Student: The target is a DUF6265 domain-containing protein from the Bacteroidota/Chlorobiota group: MIKKIAPLSILLFVSISLNAQAPDPALPELAWLTGYWTSTEDGTTIEELWTNGAGYMMLGVHRDVNENGRSSFEYLRIMRTREGIVYVASPGGKLGTTFTMIENIDQKVVFENLDHDFPQRIIYSRSGDTLTARIEDESGEKSMEWVWTKTKPKF

The starting minibinder is: SYKKVEGFTAEEMKKLARKHLEDHADTDGNPGADKELMDEVNSLSDDEEEKILKLAKRMRGSMVQ

The two are predicted to dock like this:
């Protein structure tokens, strides 16, 4: 009478711990952009306001006020998506254009959309209380650039 | 405090100015003035570079043209 004794197999459960760092909803990597930024040149005042990050989003607005008192505006947002961080710009509050972050280092951020006619890149950089925005085509040969100073809001 | 514009022809700058005005049409509470500004842009010759550059400096919303 042969009793089959099954060997006691110790099943080694290899738990693969995926230590994927959950994204911070405050977007701390772009906190340097937060603030009220102004410049006045030739009777035209330009303003850009960025909120702090919350809920994976920073809200922005751009306004110019020209010397005759007329204005224009653009709604902006930076938000985290599953595919990365994006910049969405809505001139006059109209349907937005989306640019994908391709670089963020040393208080310089680059957003890109190669399917757009112009711009194809939107670039913010900060040095102290100076903010520079540059827009360019893919080659960098066609560009526009603005400079702001960080300003205490009166509101 | 200085807007820098490089690499555009005068005609390209006028095209960007027209696009800017179209994108911002009816958004500032003065829609009749948008037509007047568009007529001004369309009337500029390529030799009026200083006027074209002043229009370009007003197009910060052009970051998304």
């Amino acid at each position: 009478m042969i009793k089959k004794i099954a060997p006691l197999s110790i099943l080694l459960f290899v738990s693969i711990s995926l230590n994927a760092q959950a994204p911070d909803p405050a977007l701390p990597e772009l906190a340097w952009l937060t603030g009220y930024w102004t410049s006045t040149e030739d009777g035209t005042t330009i303003e850009e306001l960025w909120t702090n990050g919350a809920g994976y989003m920073m809200l922005g607005v751009h306004r110019d006020v020209n010397e005759n008192g007329r204005s224009s505006f653009e709604y902006l947002r930076i938000m985290r998506t599953r595919e990365g961080i994006v910049y969405v710009a809505s001139p006059g509050g109209k349907l937005g254009t989306t640019f994908t972050m391709i670089e963020n280092i040393d208080q310089k951020v680059v957003f890109e959309n190669l399917d757009h006619d112009f711009p194809q890149r939107i670039i913010y950089s900060r040095s102290g209380d100076t903010l520079t925005a540059r827009i360019e085509d893919e080659s960098g040969e066609k560009s526009m650039e603005w400079v702001w100073t960080k300003t205490k809001p009166k509101f | 405090s200085y807007k820098k514009v490089e690499g555009f022809t005068a005609e390209e700058m006028k095209k960007l100015a027209r696009k800017h005005l179209e994108d911002h049409a009816d958004t500032d509470g003065n829609p009749g003035a948008d037509k007047e500004l568009m007529d001004e842009v369309n009337s500029l010759s390529d030799d009026e570079e200083e006027k074209i550059l002043k229009l370009a400096k007003r197009m910060r919303g052009s970051m998304v043209q």

Where do they meet?

Tutor: A short binder strand pairs with target Ser143 and Glu145, the helical region meets target Arg70, and the tail lies across a sheet bearing target Glu74, Ile135 and Trp146. Every structure and outcome here is a prediction, not a laboratory measurement.

Student: Does D28S with M63L improve recognition of the target?

Tutor: Yes, predicted recognition improves, making this mutant the incumbent. Binder Leu63 keeps methionine's contact with target Trp146 and trades Ile135 for Ala89 and Ile122, nonpolar neighbours suited to leucine. Target Arg70 loses its salt bridge to binder Asp28 but gains a hydrogen bond from His20. Either mutation could be responsible.

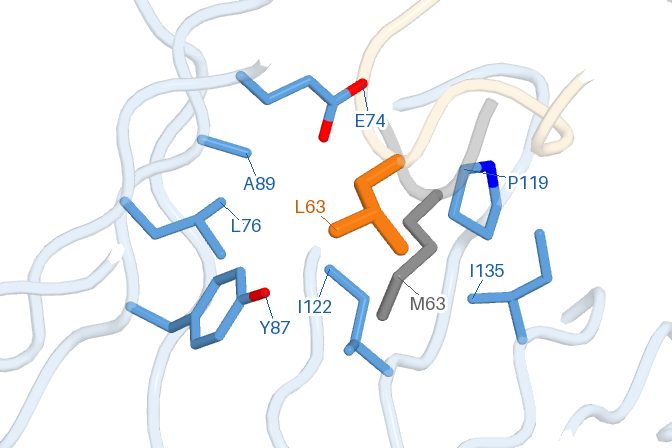
M63L near target Ala89 and Ile122, with the old side chain gray, the new orange and target residues blue. These views use one predicted model apiece and draw its polar contacts as dashes; the text counts only contacts that most of the models share.

Student: Would S1Y, R60H and S62I mature affinity?

Tutor: No, predicted affinity stays about flat, so the incumbent stands. Binder Ile62 reaches target Tyr87, Ile122 and Trp146, while position 60 leaves Trp146 for target Ile46 and Asp64. Binder Tyr1 forfeits backbone bonds to target Ser39 and Val147, perhaps offsetting the added packing.

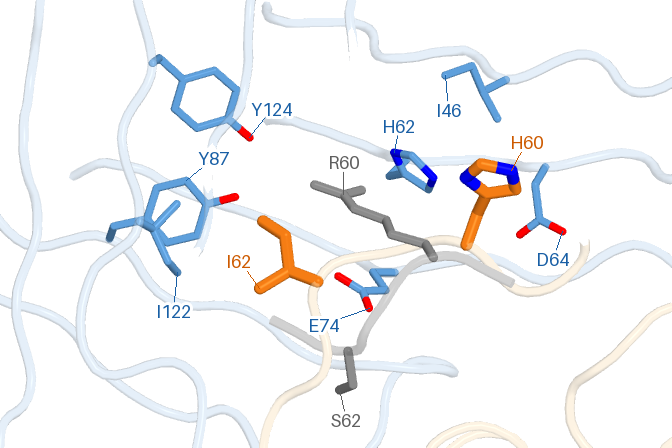
S62I and R60H near target Ile46, Asp64 and Tyr87.

Student: Would a mutant with V5M and S28D bind less well than the incumbent?

Tutor: Yes, it is expected to bind less well. Binder Met5 rests on target Met144 as valine does. Binder Asp28 regains the salt bridge to target Arg70 while His20 loses its bond there, suggesting that an added charge pair need not be a net gain.

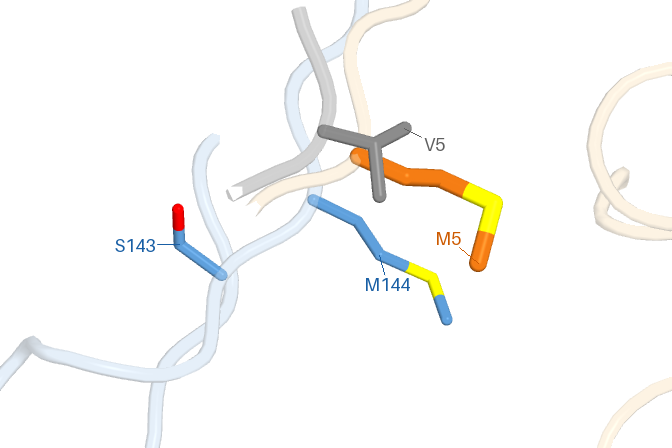
V5M beside target Ser143 and Met144.

Student: Does F8Q with D23Y improve recognition?

Tutor: No, predicted recognition worsens sharply, and no reliable pose emerges. In the incumbent, Phe8 lies against target Phe118 and Met144, and Asp23 bonds through its backbone to target Lys94. Polar glutamine may replace the aromatic ring poorly, though the tyrosine could also hurt.

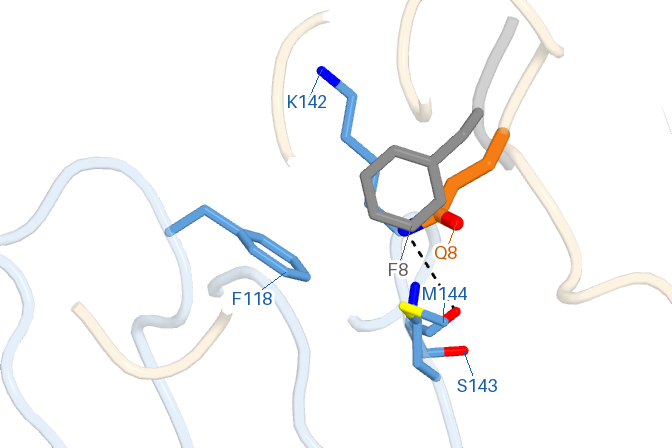
F8Q near target Phe118, Lys142 and Met144.

Student: Would S1L with G7Y count as affinity maturation?

Tutor: No, computed affinity erodes severely. Binder Ser1 normally makes backbone bonds to target Ser39 and Val147, and Gly7 skims target Glu141 and Lys142. Tyrosine may not fit that loop, but the mutant's placement is too uncertain to tell.

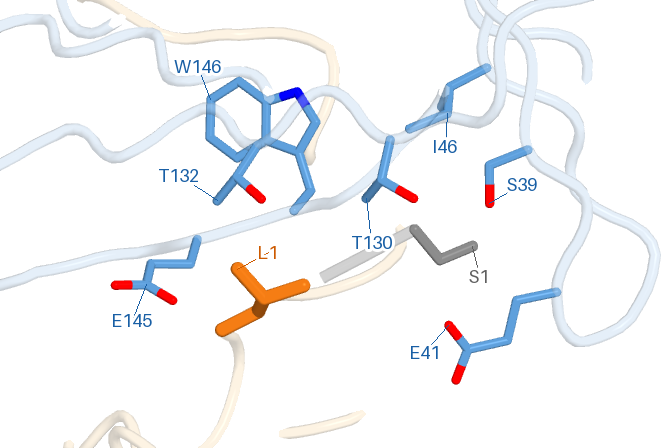
S1L laid onto the earlier pose, near target Ser39 and Glu41.

Student: Would E12V with A33S weaken binding?

Tutor: Yes, modelled binding is weaker. Binder Ser33 keeps alanine's contact with target Arg70, but uncharged Val12 cannot keep the salt bridge to target Lys142. The binder shifts and loses its strand pairing, so that bridge may help hold it in register.

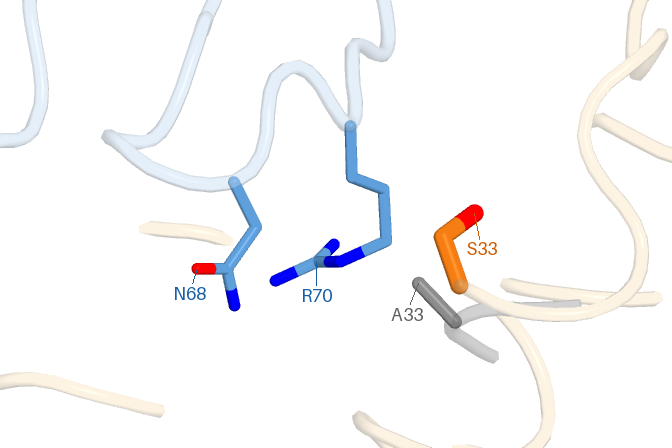
A33S beside target Asn68 and Arg70.

Student: Do E12K, L16Y and L37F improve recognition?

Tutor: No, predicted recognition is far poorer, with no dependable pose. Binder Lys12 would put like charge beside target Lys142. The aromatics replace leucines near target Phe118 and Arg70, so crowding is also possible.

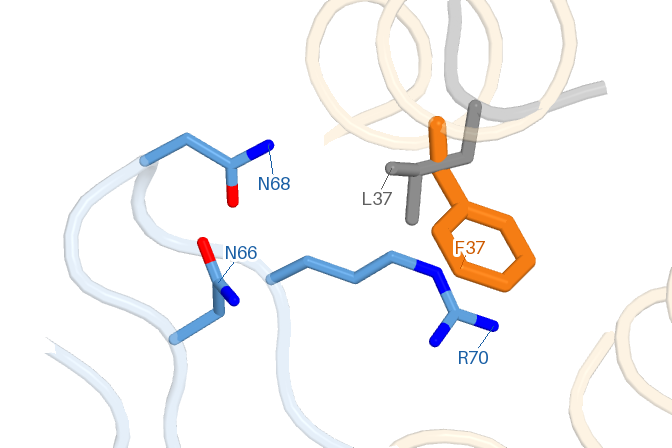
L37F near target Asn66, Asn68 and Arg70.

Student: Is Y2T with L63K affinity-maturing?

Tutor: No, expected affinity stays about level, and neither is kept. Binder position 2 swaps packing against target Trp146 for a backbone bond to Glu41. Binder Lys63 leaves target Ala89 and Ile122 but pairs with Glu48 and bonds to His62, which may explain why a charge is tolerated here.

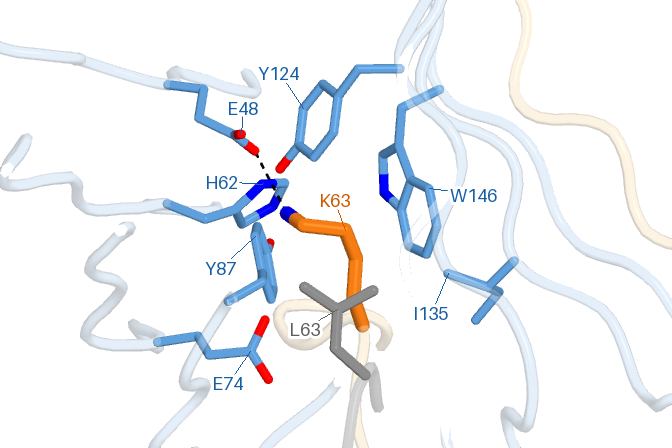
L63K among target Glu48, His62 and Trp146.

Student: Would the Y2N, R60M and S62T mutant bind less well?

Tutor: No, it is predicted to bind better and becomes the incumbent. Where binder Tyr2 leans on target Trp146, the smaller, polar Asn2 hydrogen-bonds to target Ser39 and makes backbone bonds to Glu41 and Val147. Binder Met60 adds nonpolar contact with target Met144, and Thr62 settles against target Glu74 and Pro91, which serine only grazes. Binder Lys3 also gains a salt bridge to target Asp64. The three mutations share the credit.

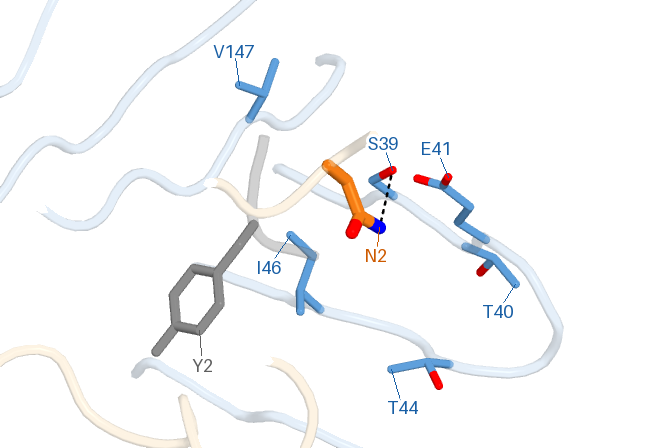
Y2N near target Ser39 and Val147, with the old binder laid onto the new pose.

Student: Does F8I with H20N improve recognition?

Tutor: No, computed recognition worsens. Binder Asn20 keeps histidine's bond to target Arg70, and Ile8 keeps phenylalanine's partners except target Ser143. Such similar contacts do not clearly explain the decline.

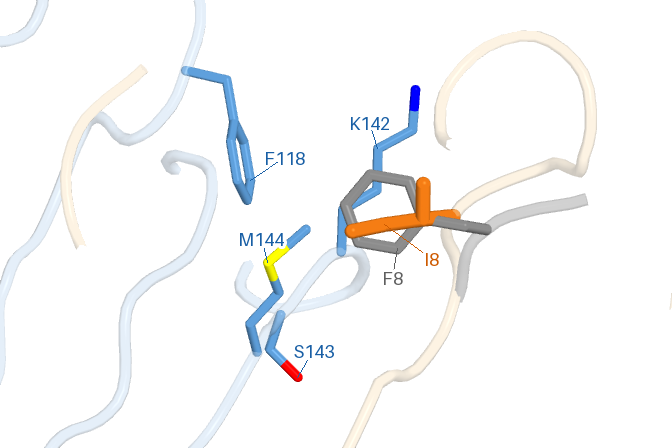
F8I beside target Phe118 and Met144.

Student: Would E6H with G7E mature affinity?

Tutor: No, predicted affinity falls steeply, leaving no trustworthy pose. Binder Glu6 normally pairs its backbone with target Ser143. Both mutants replacing the adjacent Gly7 fare badly, hinting that this turn needs glycine's flexibility, though neither isolates it.

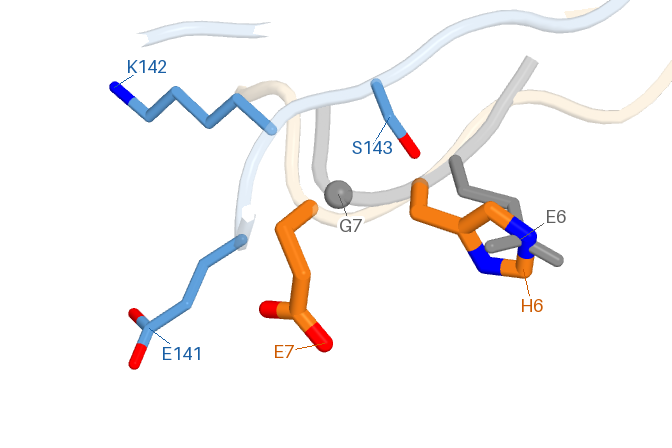
E6H and G7E near target Glu141, Lys142 and Ser143.

Student: Would N2L with L63P bind less well than the incumbent?

Tutor: Yes, by prediction, less well. Binder Leu2 abandons asparagine's hydrogen bonds for packing against target Met144 and Trp146. Binder Pro63 stays on Trp146 but loses leucine's backbone bond to target Glu74, possibly because proline restricts the backbone and lacks an amide hydrogen.

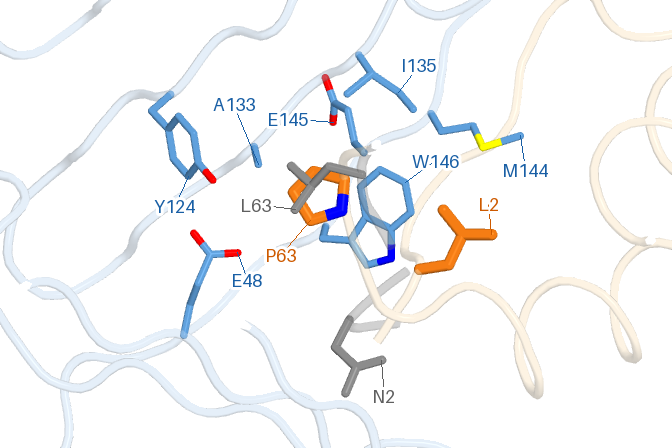
L63P and N2L near target Ala133, Met144 and Trp146.

Student: Does L21F with Q65W improve recognition?

Tutor: Yes, modelled recognition improves, and both join the incumbent. Binder Gln65 simply rests on target Phe118, whereas Trp65 adds a backbone bond there and spreads onto target Ile135 and Met144. Binder position 21 goes from brushing target Arg70 to no stable contact, so the broad, nonpolar tryptophan is the likelier contributor, though that is unproven.

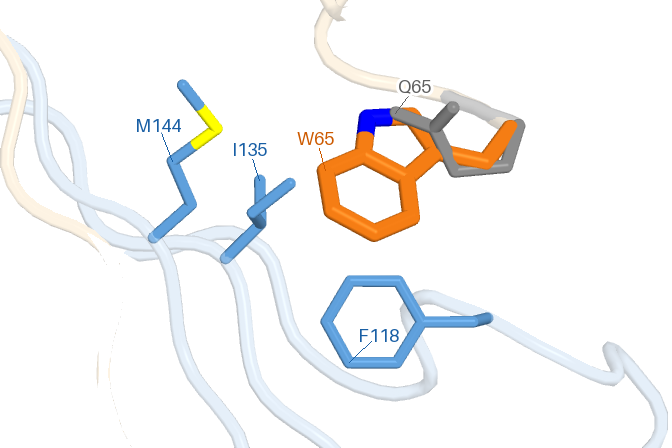
Q65W among target Phe118, Ile135 and Met144.

Student: Is N2T with V64A affinity-maturing?

Tutor: No, expected affinity erodes greatly. Of asparagine's bonds, binder Thr2 retains only the one to target Glu41. Binder Ala64 loses valine's packing against target Ala89, Pro91, Phe99, His116 and Pro119, probably leaving that pocket underfilled.

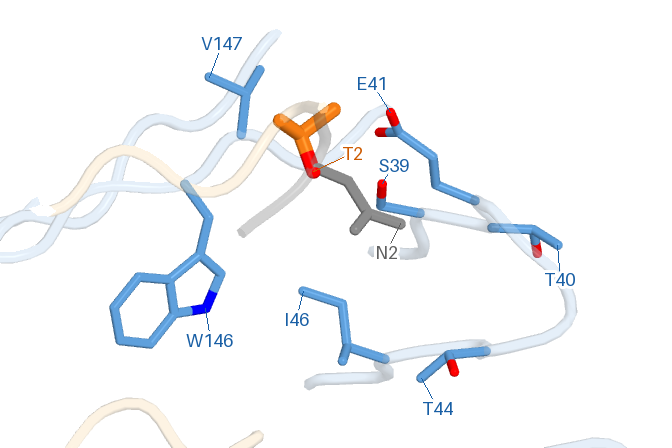
N2T near target Ser39, Glu41 and Val147.

Student: Would N2L, L63P and W65Q together weaken binding?

Tutor: Yes, predicted binding is far weaker. The binder shifts, and all three positions keep only glancing contact, losing their backbone bonds to target Val147, Glu74 and Phe118. Both ends of the binder appear to loosen at once.

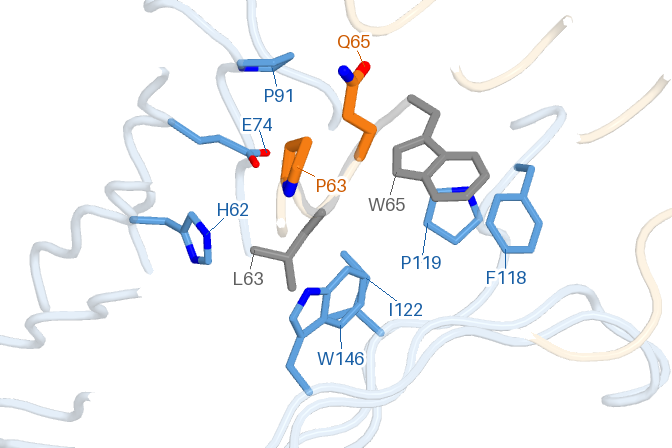
L63P and W65Q near target Glu74, Phe118 and Trp146.

Student: Do N2K, K3L and M59I improve recognition?

Tutor: No, computed recognition is much worse. Binder Lys2 still bonds to target Ser39 but loses asparagine's backbone bonds, and Leu3 cannot form lysine's salt bridge to target Asp64. Binder Ile59 keeps the backbone bond to target Arg70 without methionine's packing. These losses plausibly add up.

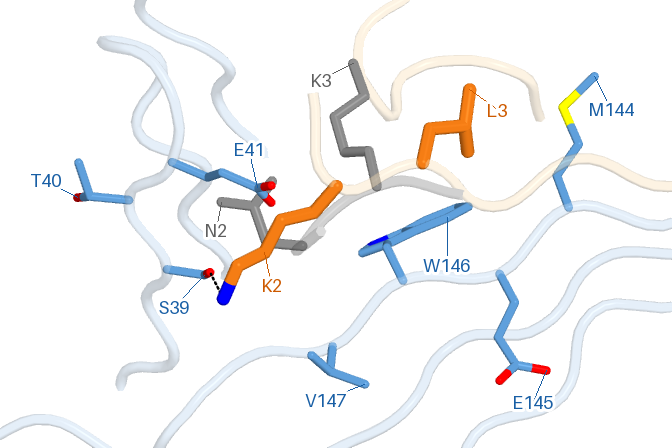
N2K and K3L near target Ser39, Glu41 and Trp146.

Student: Which design ranks highest overall?

Tutor: The one carrying Y2N, L21F, D28S, R60M, S62T, M63L and Q65W. Its modelled interface is confident, and it is predicted to bind far better than the start: SNKKVEGFTAEEMKKLARKHFEDHADTSGNPGADKELMDEVNSLSDDEEEKILKLAKRMMGTLVW

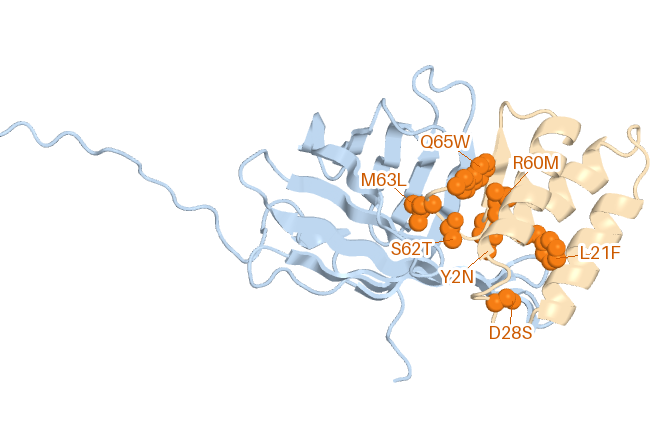
The final complex, target pale blue and binder pale orange, with side chains that differ from the start as orange spheres.

Student: What does this target want from a binder?

Tutor: The predictions favor a polar anchor at one end: binder Asn2 bonding to target Ser39 and Val147, Lys3 pairing with target Asp64, and a strand aligned with target Ser143 and Glu145. Nearby, they favor aromatic Phe8 against target Phe118 and acidic Glu12 opposite target Lys142.

At the other end they favor a largely hydrophobic tail, with Met60 on target Met144, Leu63 on target Trp146, Val64 filling its pocket and Trp65 on target Phe118. Lysine also seems tolerated at binder position 63, where it finds polar partners.

They disfavor mutants that replace binder Gly7, remove the native charge at position 3 or 12, put proline at 63 or shrink Val64. Since the mutations come in groups, each preference remains an inference.